A binder for this site on a CBM20 domain-containing protein from Verrucomicrobiota has to satisfy mixed chemistry. An exposed phenylalanine needs nonpolar cover, nearby aspartates carry negative charge, and the backbone of loops and strands offers hydrogen bonds only to well-placed partners. The binder here is a nanobody. All structures and outcomes come from computational prediction rather than measurement, and real binding may differ.

Target sequence: MKKTTTKITKAASSSSRPAAARPARKAPAKKPAARTTSTKINATIDVGFGNTLYIRGEGPGLSWDRGLAMDCTADDQWTITISDAATPIVFKFLLNDTTWCAGNDYTVEPGGSTTVTPIF

Starting nanobody: QVQLVETGGGLVQTGGSLRLSCKASGRTFNILRMGWFRQAPGKERDFVAKIFWGDGSTTYADSVKGRFTISRDNASNMVYLLMNNLKPEDTAVYYCAAHLRPSSGSRYGTPDVYWGQGTQVTVSS

This is the structural model for those sequences.
């Protein structure tokens, strides 16, 4: 299999001595790498005038230590688009980046879209 | 930071009309939406109307639907409240408010709302 191996930048993937476990790689990478994967996360909730819904989690540009402000598109509609996710995004919502919503973490698959109604 | 100045309050008889104006100045490019709130003596501040800065979508409290109209002029950073068919229970101090988008470097857990000083509306029987 050939190719693309010119992208040696992946070098970091095996500091271990895993030996020959990698001789046969996988199907060749597809043009998907030339396009940005877009994952959309929506929340339906009115949190009051002046308050902002934030998102924290695991994903490109996300962190559990500091939230990103979501965009408000209607009194009860909040959205954010995450580019280039390669694994499921795990996330929760906060009011003003200080008060966590109730319940378990949410997830969304790369390239997917989800709409949830958090409870505070 | 945004500063808001309301004008247009006054005394009017039941059934009358008033138009309130609010001028926004300062860092107005971050405004997400603007609104009007009112506070009668001894009561908490109540929502009246709001308008999204982008698409101009409006929302009204049930008690004012059909009588009040919020509008805006983006070029002058003005928001208006046209109040028709006024009733004594509309008597209150009316406040203009701005909800700003947080800047990416300063999200620290406080609401991003700014208030004007208010203008008195008195509706006489």
């Amino acid at each position: 299999m050939k190719k693309t191996t010119t992208k040696i930048t992946k070098a970091a993937s095996s500091s271990s001595r895993p030996a020959a476990a990698r001789p046969a790689r996988k199907a060749p990478a597809k043009k998907p790498a030339a396009r940005t994967t877009s994952t959309k996360i929506n929340a339906t909730i009115d949190v009051g005038f002046g308050n902002t819904l934030y998102i924290r989690g695991e994903g490109p540009g996300l962190s559990w230590d500091r939230g990103l402000a979501m965009d408000c598109t209607a009194d009860d509609q909040w959205t954010i688009t995450i580019s280039d996710a390669a694994t499921p995004i795990v996330f929760k919502f906060l009011l003003n980046d200080t008060t966590w919503c109730a319940g378990n973490d949410y997830t969304v698959e790369p390239g997917g879209s989800t709409t949830v109604t958090p409870i505070f | 930071q945004v500063q808001l100045v309301e004008t247009g309050g006054g005394l009017v008889q039941t059934g009358g009309s008033l138009r309130l104006s609010c001028k926004a100045s300062g860092r107005t490019f971050n405004i997400l939406r603007m609104g009007w709130f009112r506070q009668a003596p001894g009561k908490e501040r109540d929502f009246v109307a709001k308008i999204f800065w982008g698409d101009g979508s409006t929302t009204y409290a049930d008690s004012v639907k059909g009588r009040f109209t919020i509008s805006r002029d983006n070029a002058s950073n003005m928001v208006y409240l046209l109040m028709n068919n006024l009733k004594p229970e509309d008597t209150a101090v009316y406040y203009c408010a701005a909800h700003l988008r947080p800047s990416s470097g300063s999200r620290y857990g406080t609401p991003d709302v700014y208030w004007g000083q208010g203008t008195q509306v008195t509706v006489s029987s």

Numbering runs sequentially along each chain, not by an antibody scheme. At the start, binder Arg33, Phe37, Lys50, Ala97, His99 and Val113 surround target Phe49, while binder Arg33, Lys50 and Thr59 make polar contacts with target Asp75. Each mutant is built on the running best and compared with it, and its changes carry forward only if it takes over that role.

The first mutant has isoleucine in place of Leu32, valine in place of Tyr108 and serine in place of Gly109. The CDR1 leucine rests on target Cys72. In CDR3, the tyrosine grazes target Arg66 and Asn96, and the glycine pairs backbones with that asparagine. The modelled interface deteriorates. Ile32 keeps its contact and the Val108 backbone bonds to target Tyr54, but Ser109 has no steady partner. The lost backbone bond may contribute.

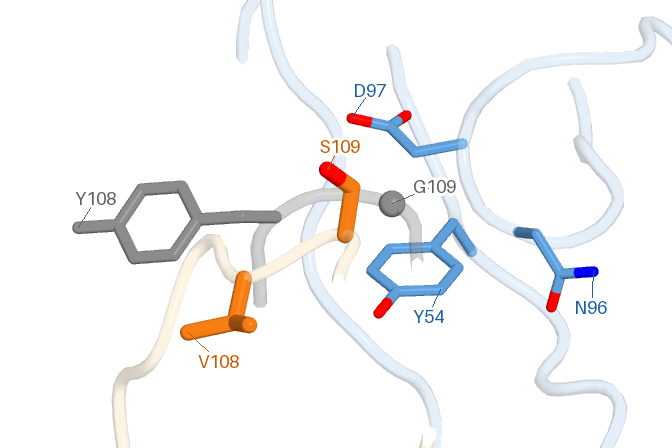
Valine in place of Tyr108 and serine in place of Gly109 near target Tyr54 and Asn96, with old side chains gray, new ones orange and target residues blue. In every panel, a dashed line is a polar contact in that particular model; only those that persist from model to model count as bonds in the text.

Next comes tyrosine in place of Pro111, a CDR3 residue that only brushes target Gly50, Asn51 and Asn96. This is predicted to strengthen binding greatly, and the mutant becomes the running best. In a shifted pose, Tyr111 lies against target Thr52, Ala69, Cys72 and Trp78 and hydrogen-bonds to the backbone of target Met70 and Cys72. Binder Lys50 gains a salt bridge to target Asp46. The large, polar-tipped ring probably reaches surface that proline could not.

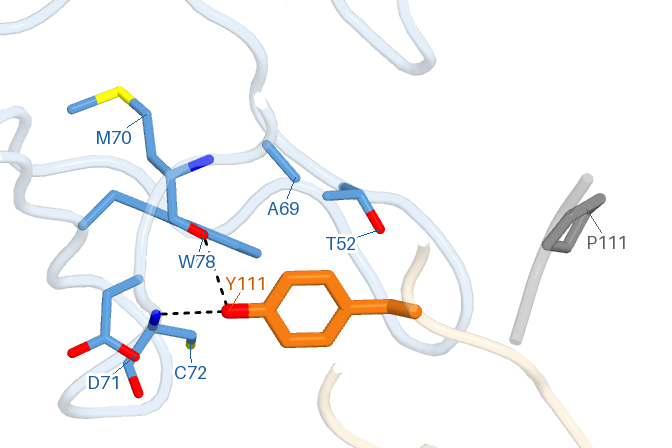
Tyrosine in place of Pro111, with target Thr52, Ala69, Met70, Cys72 and Trp78.

Valine in place of Lys50, valine in place of Ala98 and arginine in place of Tyr111 come together. The CDR2 lysine bridges target Asp46 and Asp75, the alanine skims target Phe49, and the tyrosine covers the patch by target Trp78. The set is expected to hurt badly, and no reliable pose emerges. Losing the salt bridges or the aromatic packing could explain it.

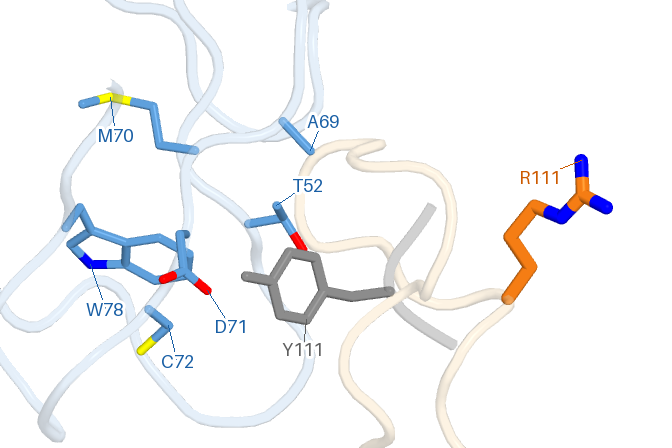
Arginine in place of Tyr111, with target Thr52, Cys72 and Trp78.

Another mutant carries arginine in place of Gly35, leucine in place of Gly109 and isoleucine in place of Val113. The glycines lightly touch target Phe49 and Ala69 respectively, and the valine sits on target Gly50. The modelled interface deteriorates sharply, leaving the binder's placement uncertain. Every change adds bulk, so crowding is plausible.

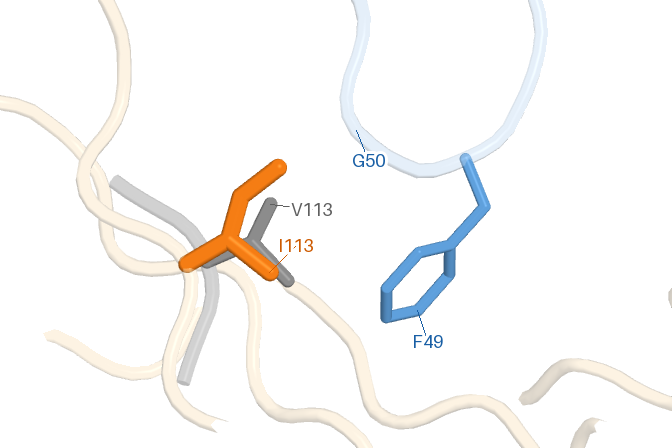
Isoleucine in place of Val113, with target Phe49 and Gly50.

Within CDR3, glutamine in place of His99 accompanies isoleucine in place of Pro102 and histidine in place of Arg107. His99 contacts target Phe49 and bonds to the target Gly50 backbone, Pro102 now has no steady partner, and Arg107 reaches target Gly61 and Leu68. The modelled interface improves, giving a new running best. The pose shifts, Gln99 reproduces the contacts of His99, and neither Ile102 nor His107 engages the target consistently. The contacts do not explain the gain.

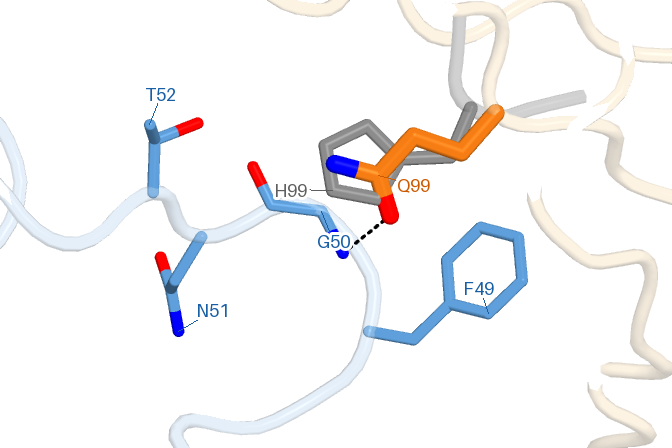
Glutamine in place of His99, with target Phe49, Gly50 and Asn51.

The next changes are isoleucine in place of Arg33, valine in place of Thr110 and aspartate in place of Val113. Arg33 and Val113 flank target Phe49, the arginine also pairs with target Asp75, and Thr110 grazes target Ala69. They are predicted to weaken binding greatly, and the pose cannot be trusted. Likely costs are the missing salt bridge and a carboxylate beside a nonpolar ring.

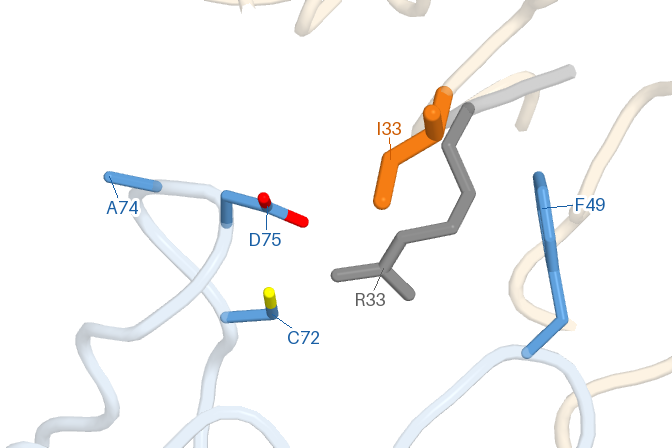
Isoleucine in place of Arg33, with target Phe49 and Asp75.

In CDR1 and CDR2, a mutant has phenylalanine in place of Leu32, serine in place of Gly35 and methionine in place of Phe52. Leu32 meets target Cys72, Gly35 borders target Phe49, and Phe52 lies along target Cys72 to Asp75. This combination is expected to hurt severely, and it yields no dependable pose. Flexible methionine may be a poor substitute for a flat ring, though added bulk at the other positions could matter as much.

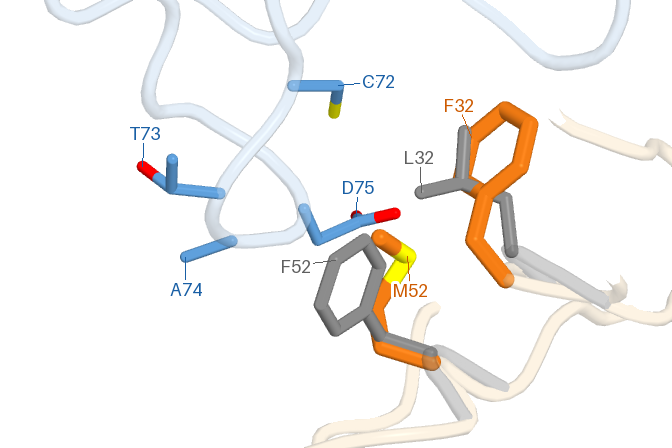
Methionine in place of Phe52 and phenylalanine in place of Leu32, with target Cys72 to Asp75.

Back in CDR3 come proline in place of Ser103, lysine in place of Thr110 and proline in place of Tyr111. The serine has no regular contact, the threonine skims target Ala69, and the tyrosine still engages target Thr52, Met70, Cys72 and Trp78. Together they are predicted to strengthen binding, and all enter the running best. The pose moves again: Lys110 hydrogen-bonds to target Asn51 and the target Gly50 backbone and leans on target Asn96, while Pro111 covers target Gly50 to Thr52. Pro103 only brushes target Ala69, but binder Gln99, Ile102 and Ser104 gain contacts. Since tyrosine alone beat proline earlier, the preferred residue at 111 probably depends on the surrounding loop.

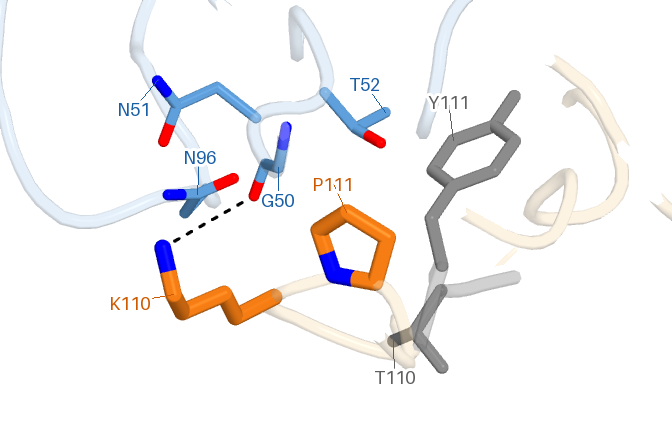
Proline in place of Tyr111 and lysine in place of Thr110, with target Gly50, Asn51, Thr52 and Asn96.

Methionine in place of Ala97 is combined with leucine in place of Gln99 and glutamine in place of Ile102. Ala97 and Gln99 touch target Phe49, Gln99 also bonds to the backbone of target Gly50 and Asn51, and Ile102 rests on target Thr52. The modelled interface deteriorates greatly, with no clear docking arrangement. Leucine's side chain cannot make those hydrogen bonds, and methionine may crowd the ring.

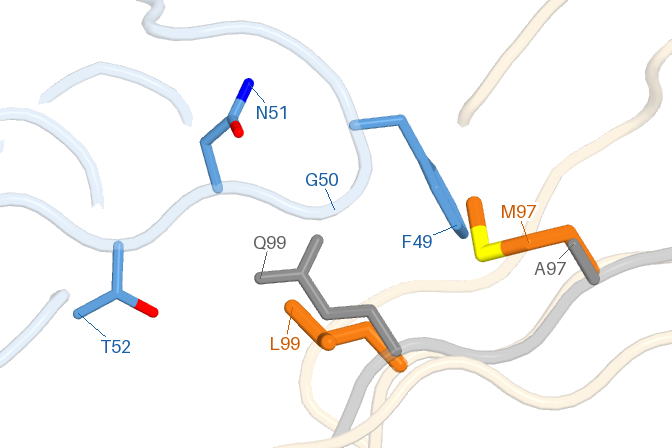
Leucine in place of Gln99 and methionine in place of Ala97, with target Phe49 to Thr52.

Another CDR3 mutant has valine in place of Ala98, leucine in place of Gln99 and tyrosine in place of Ser106. The alanine grazes target Phe49, the glutamine holds the adjoining target backbone, and the serine pairs backbones with target Ala69. Binding is predicted to weaken substantially, again without a credible pose. The recurring leucine suggests that position 99 needs a polar side chain, although no mutant isolates it.

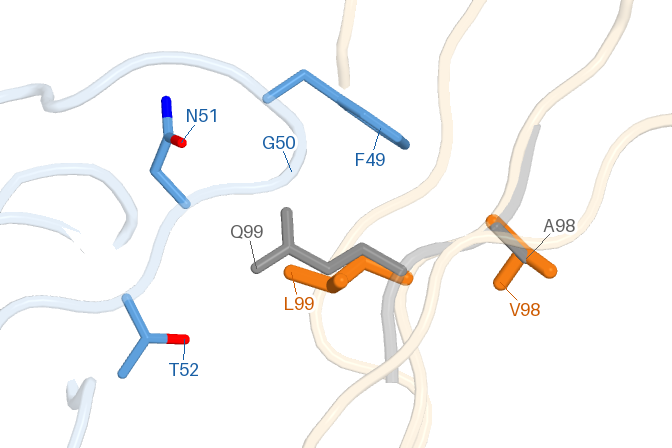
Leucine in place of Gln99 and valine in place of Ala98, with target Phe49 to Thr52.

Then come glutamine in place of Met34, leucine in place of Ser104 and glutamine in place of Lys110. Met34 scarcely reaches target Phe49, Ser104 meets target Asp71, and Lys110 engages target Gly50, Asn51 and Asn96. These changes are expected to hurt. Leu104 spreads over target Met70, Asp71 and Ile80, but Gln110 has no lasting contact and its neighbours Gly109 and Pro111 lose interactions. Loosening this stretch probably outweighs the added packing.

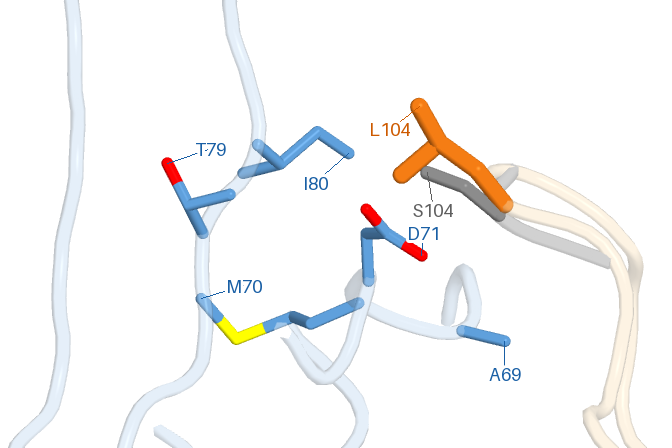
Leucine in place of Ser104, with target Met70, Asp71 and Ile80.

Alanine in place of Leu32 joins glutamate in place of Ala97 and threonine in place of Ala98. The leucine contacts target Cys72, while Ala97 presses on target Phe49 and Ala98 just reaches it. The modelled interface deteriorates severely, and the pose is unresolved. A larger, charged side chain against the ring is a likely cause.

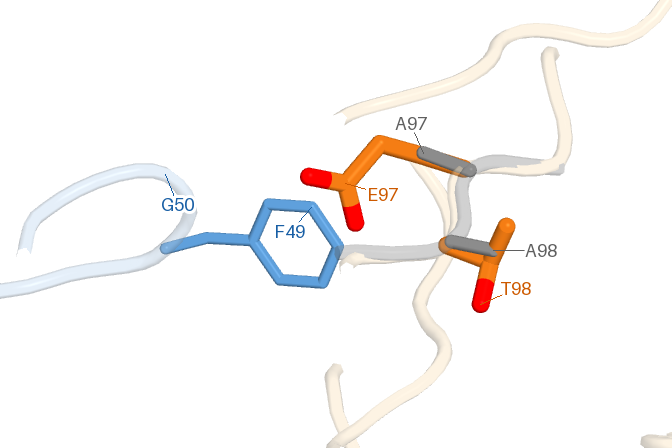
Glutamate in place of Ala97 and threonine in place of Ala98, with target Phe49 and Gly50.

The next mutant has serine in place of Arg33, arginine in place of His107 and proline in place of Gly109. Arg33 holds target Phe49 and Asp75, His107 now contacts target Arg66 and Gly67, and the Gly109 backbone bonds to target Tyr54. Much weaker binding is predicted. Ser33 keeps the ring contact but loses the aspartate, and Arg107 bonds to the backbone of target Gly61 and Arg66. Pro109 merely grazes target Tyr54, and binder Lys110 loses its contacts. Proline, rigid and lacking an amide hydrogen, may distort this stretch.

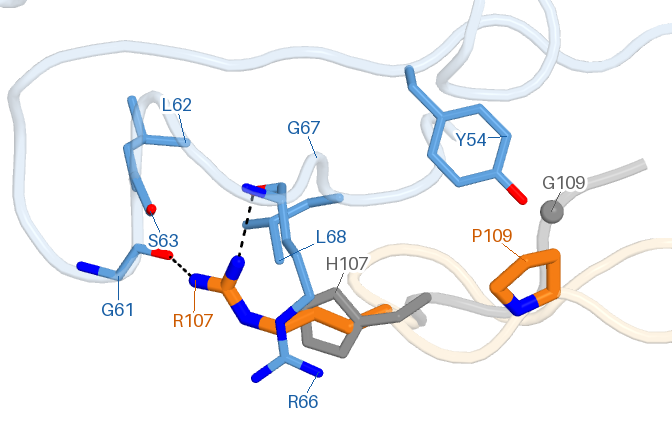
Arginine in place of His107 and proline in place of Gly109, with target Tyr54, Gly61, Arg66 and Leu68.

A single change puts arginine in place of Thr59, a CDR2 residue hydrogen-bonded to target Asp75. The modelled interface is about as good as before, and the running best stays. Arg59 forms salt bridges with target Asp46, Asp75 and Asp76. The cost of desolvating and ordering a long charged side chain may cancel their benefit.

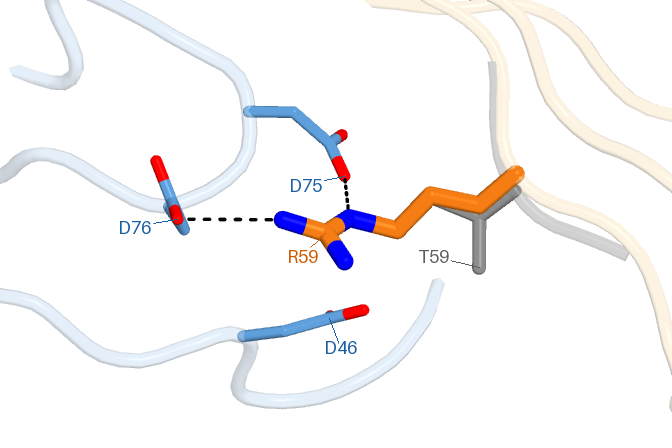
Arginine in place of Thr59, with target Asp46, Asp75 and Asp76.

Valine in place of Phe52 comes with asparagine in place of Ser106 and aspartate in place of His107. The phenylalanine covers target Cys72 to Asp75, the serine shares a backbone hydrogen bond with target Ala69, and the histidine meets target Arg66 and Gly67. The mutant is expected to hurt binding greatly, and it settles into no convincing pose. Valine is probably too short to span what the ring covered, though the CDR3 changes may also contribute.

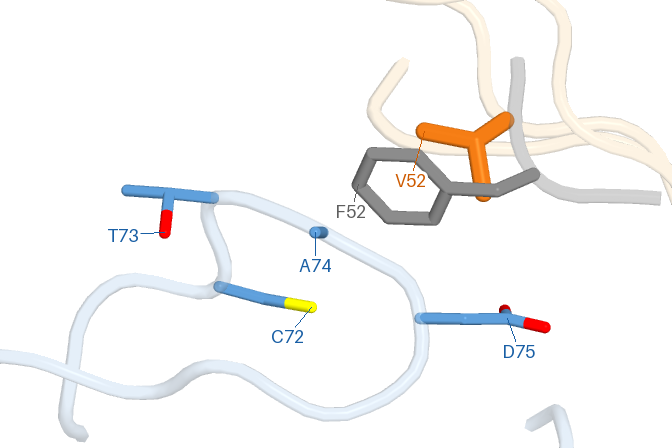
Valine in place of Phe52, with target Cys72 to Asp75.

Lysine in place of Thr59 alters the CDR2 residue that hydrogen-bonds to target Asp75. Predicted binding is essentially unchanged, so threonine is kept. Lys59 pairs with target Asp46 instead, and binder Val113 loses touch with target Phe49, apparently an even trade.

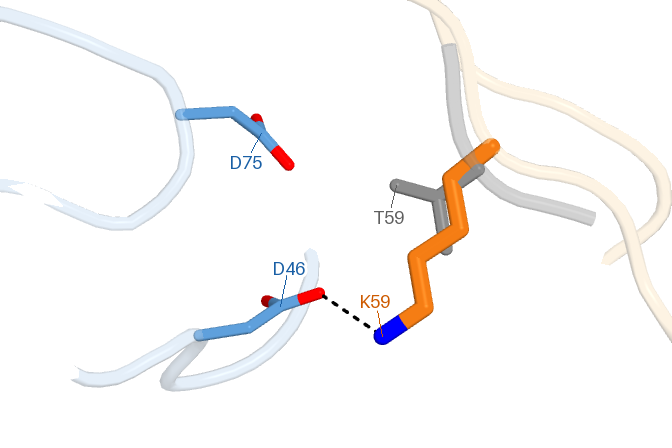
Lysine in place of Thr59, with target Asp46 and Asp75.

A further mutant has glutamate in place of Arg33, glutamate in place of Ser104 and leucine in place of Pro111. Arg33 lies on target Phe49 and pairs with target Asp75, Ser104 sits against target Asp71, and Pro111 covers target Gly50 to Thr52. The modelled interface deteriorates sharply, with no reliable placement of the binder. Both glutamates occupy positions that faced target aspartates, so charge repulsion is a likely reason.

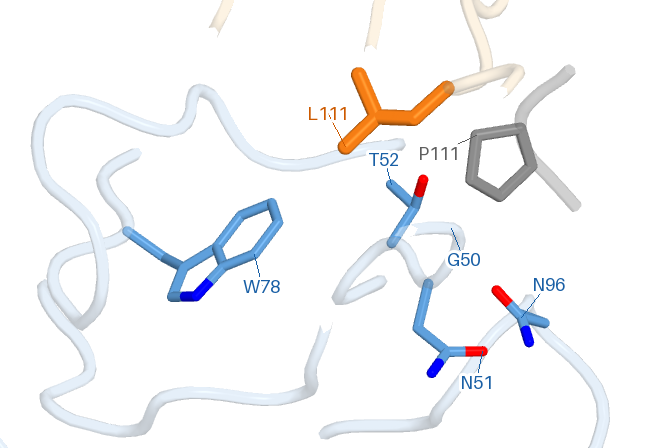
Leucine in place of Pro111, with target Gly50, Asn51 and Thr52.

The overall best design has glutamine in place of His99, isoleucine in place of Pro102, proline in place of Ser103, histidine in place of Arg107 and lysine in place of Thr110, with position 111 back at its original proline. All these changes lie in CDR3. The interface is modelled with confidence and is predicted to be far better than the starting one.

Best nanobody: QVQLVETGGGLVQTGGSLRLSCKASGRTFNILRMGWFRQAPGKERDFVAKIFWGDGSTTYADSVKGRFTISRDNASNMVYLLMNNLKPEDTAVYYCAAQLRIPSGSHYGKPDVYWGQGTQVTVSS

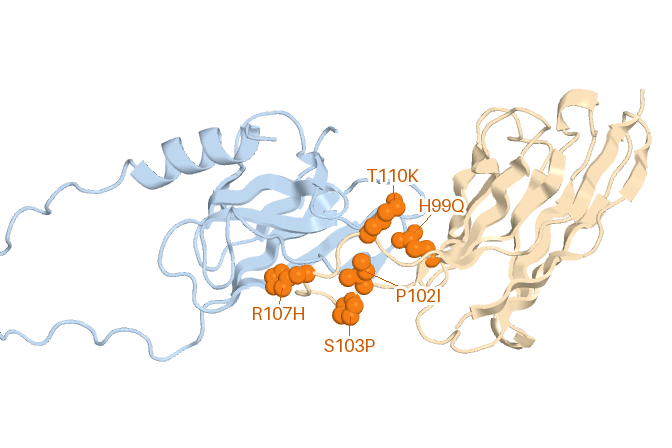
The whole final complex, with the target pale blue, the binder pale orange and the side chains that differ from the start as orange spheres.

The predictions favor a close-fitting pocket around target Phe49, with an aromatic ring at binder position 37, a small side chain at 97 and a compact nonpolar one at 113. Long, positive side chains at binder 33 and 50 line that pocket while pairing with target Asp75, and the lysine also reaches target Asp46. Binder Phe52 supplies a flat cover for target Cys72 to Asp75, with binder Leu32 alongside. In CDR3, the preferred arrangement has hydrogen-bonding side chains at 99 and 110 holding target Gly50 and Asn51, and nonpolar Ile102 and Pro111 on target Thr52. The binder backbone at 105 and 106 bonds to target Ala69, and that of Gly109 to target Tyr54.

The predictions disfavor added bulk at binder positions 35, 97 and 98, replacement of Gly109 or Phe52, loss of the positive charges at 33 and 50, and acidic residues facing target Phe49 or the target aspartates. Most of this is inferred from changes made in groups, so the weight of any one position is uncertain. Extra positive charge at binder position 59 brings no predicted gain, and position 111 is best judged together with the rest of its loop.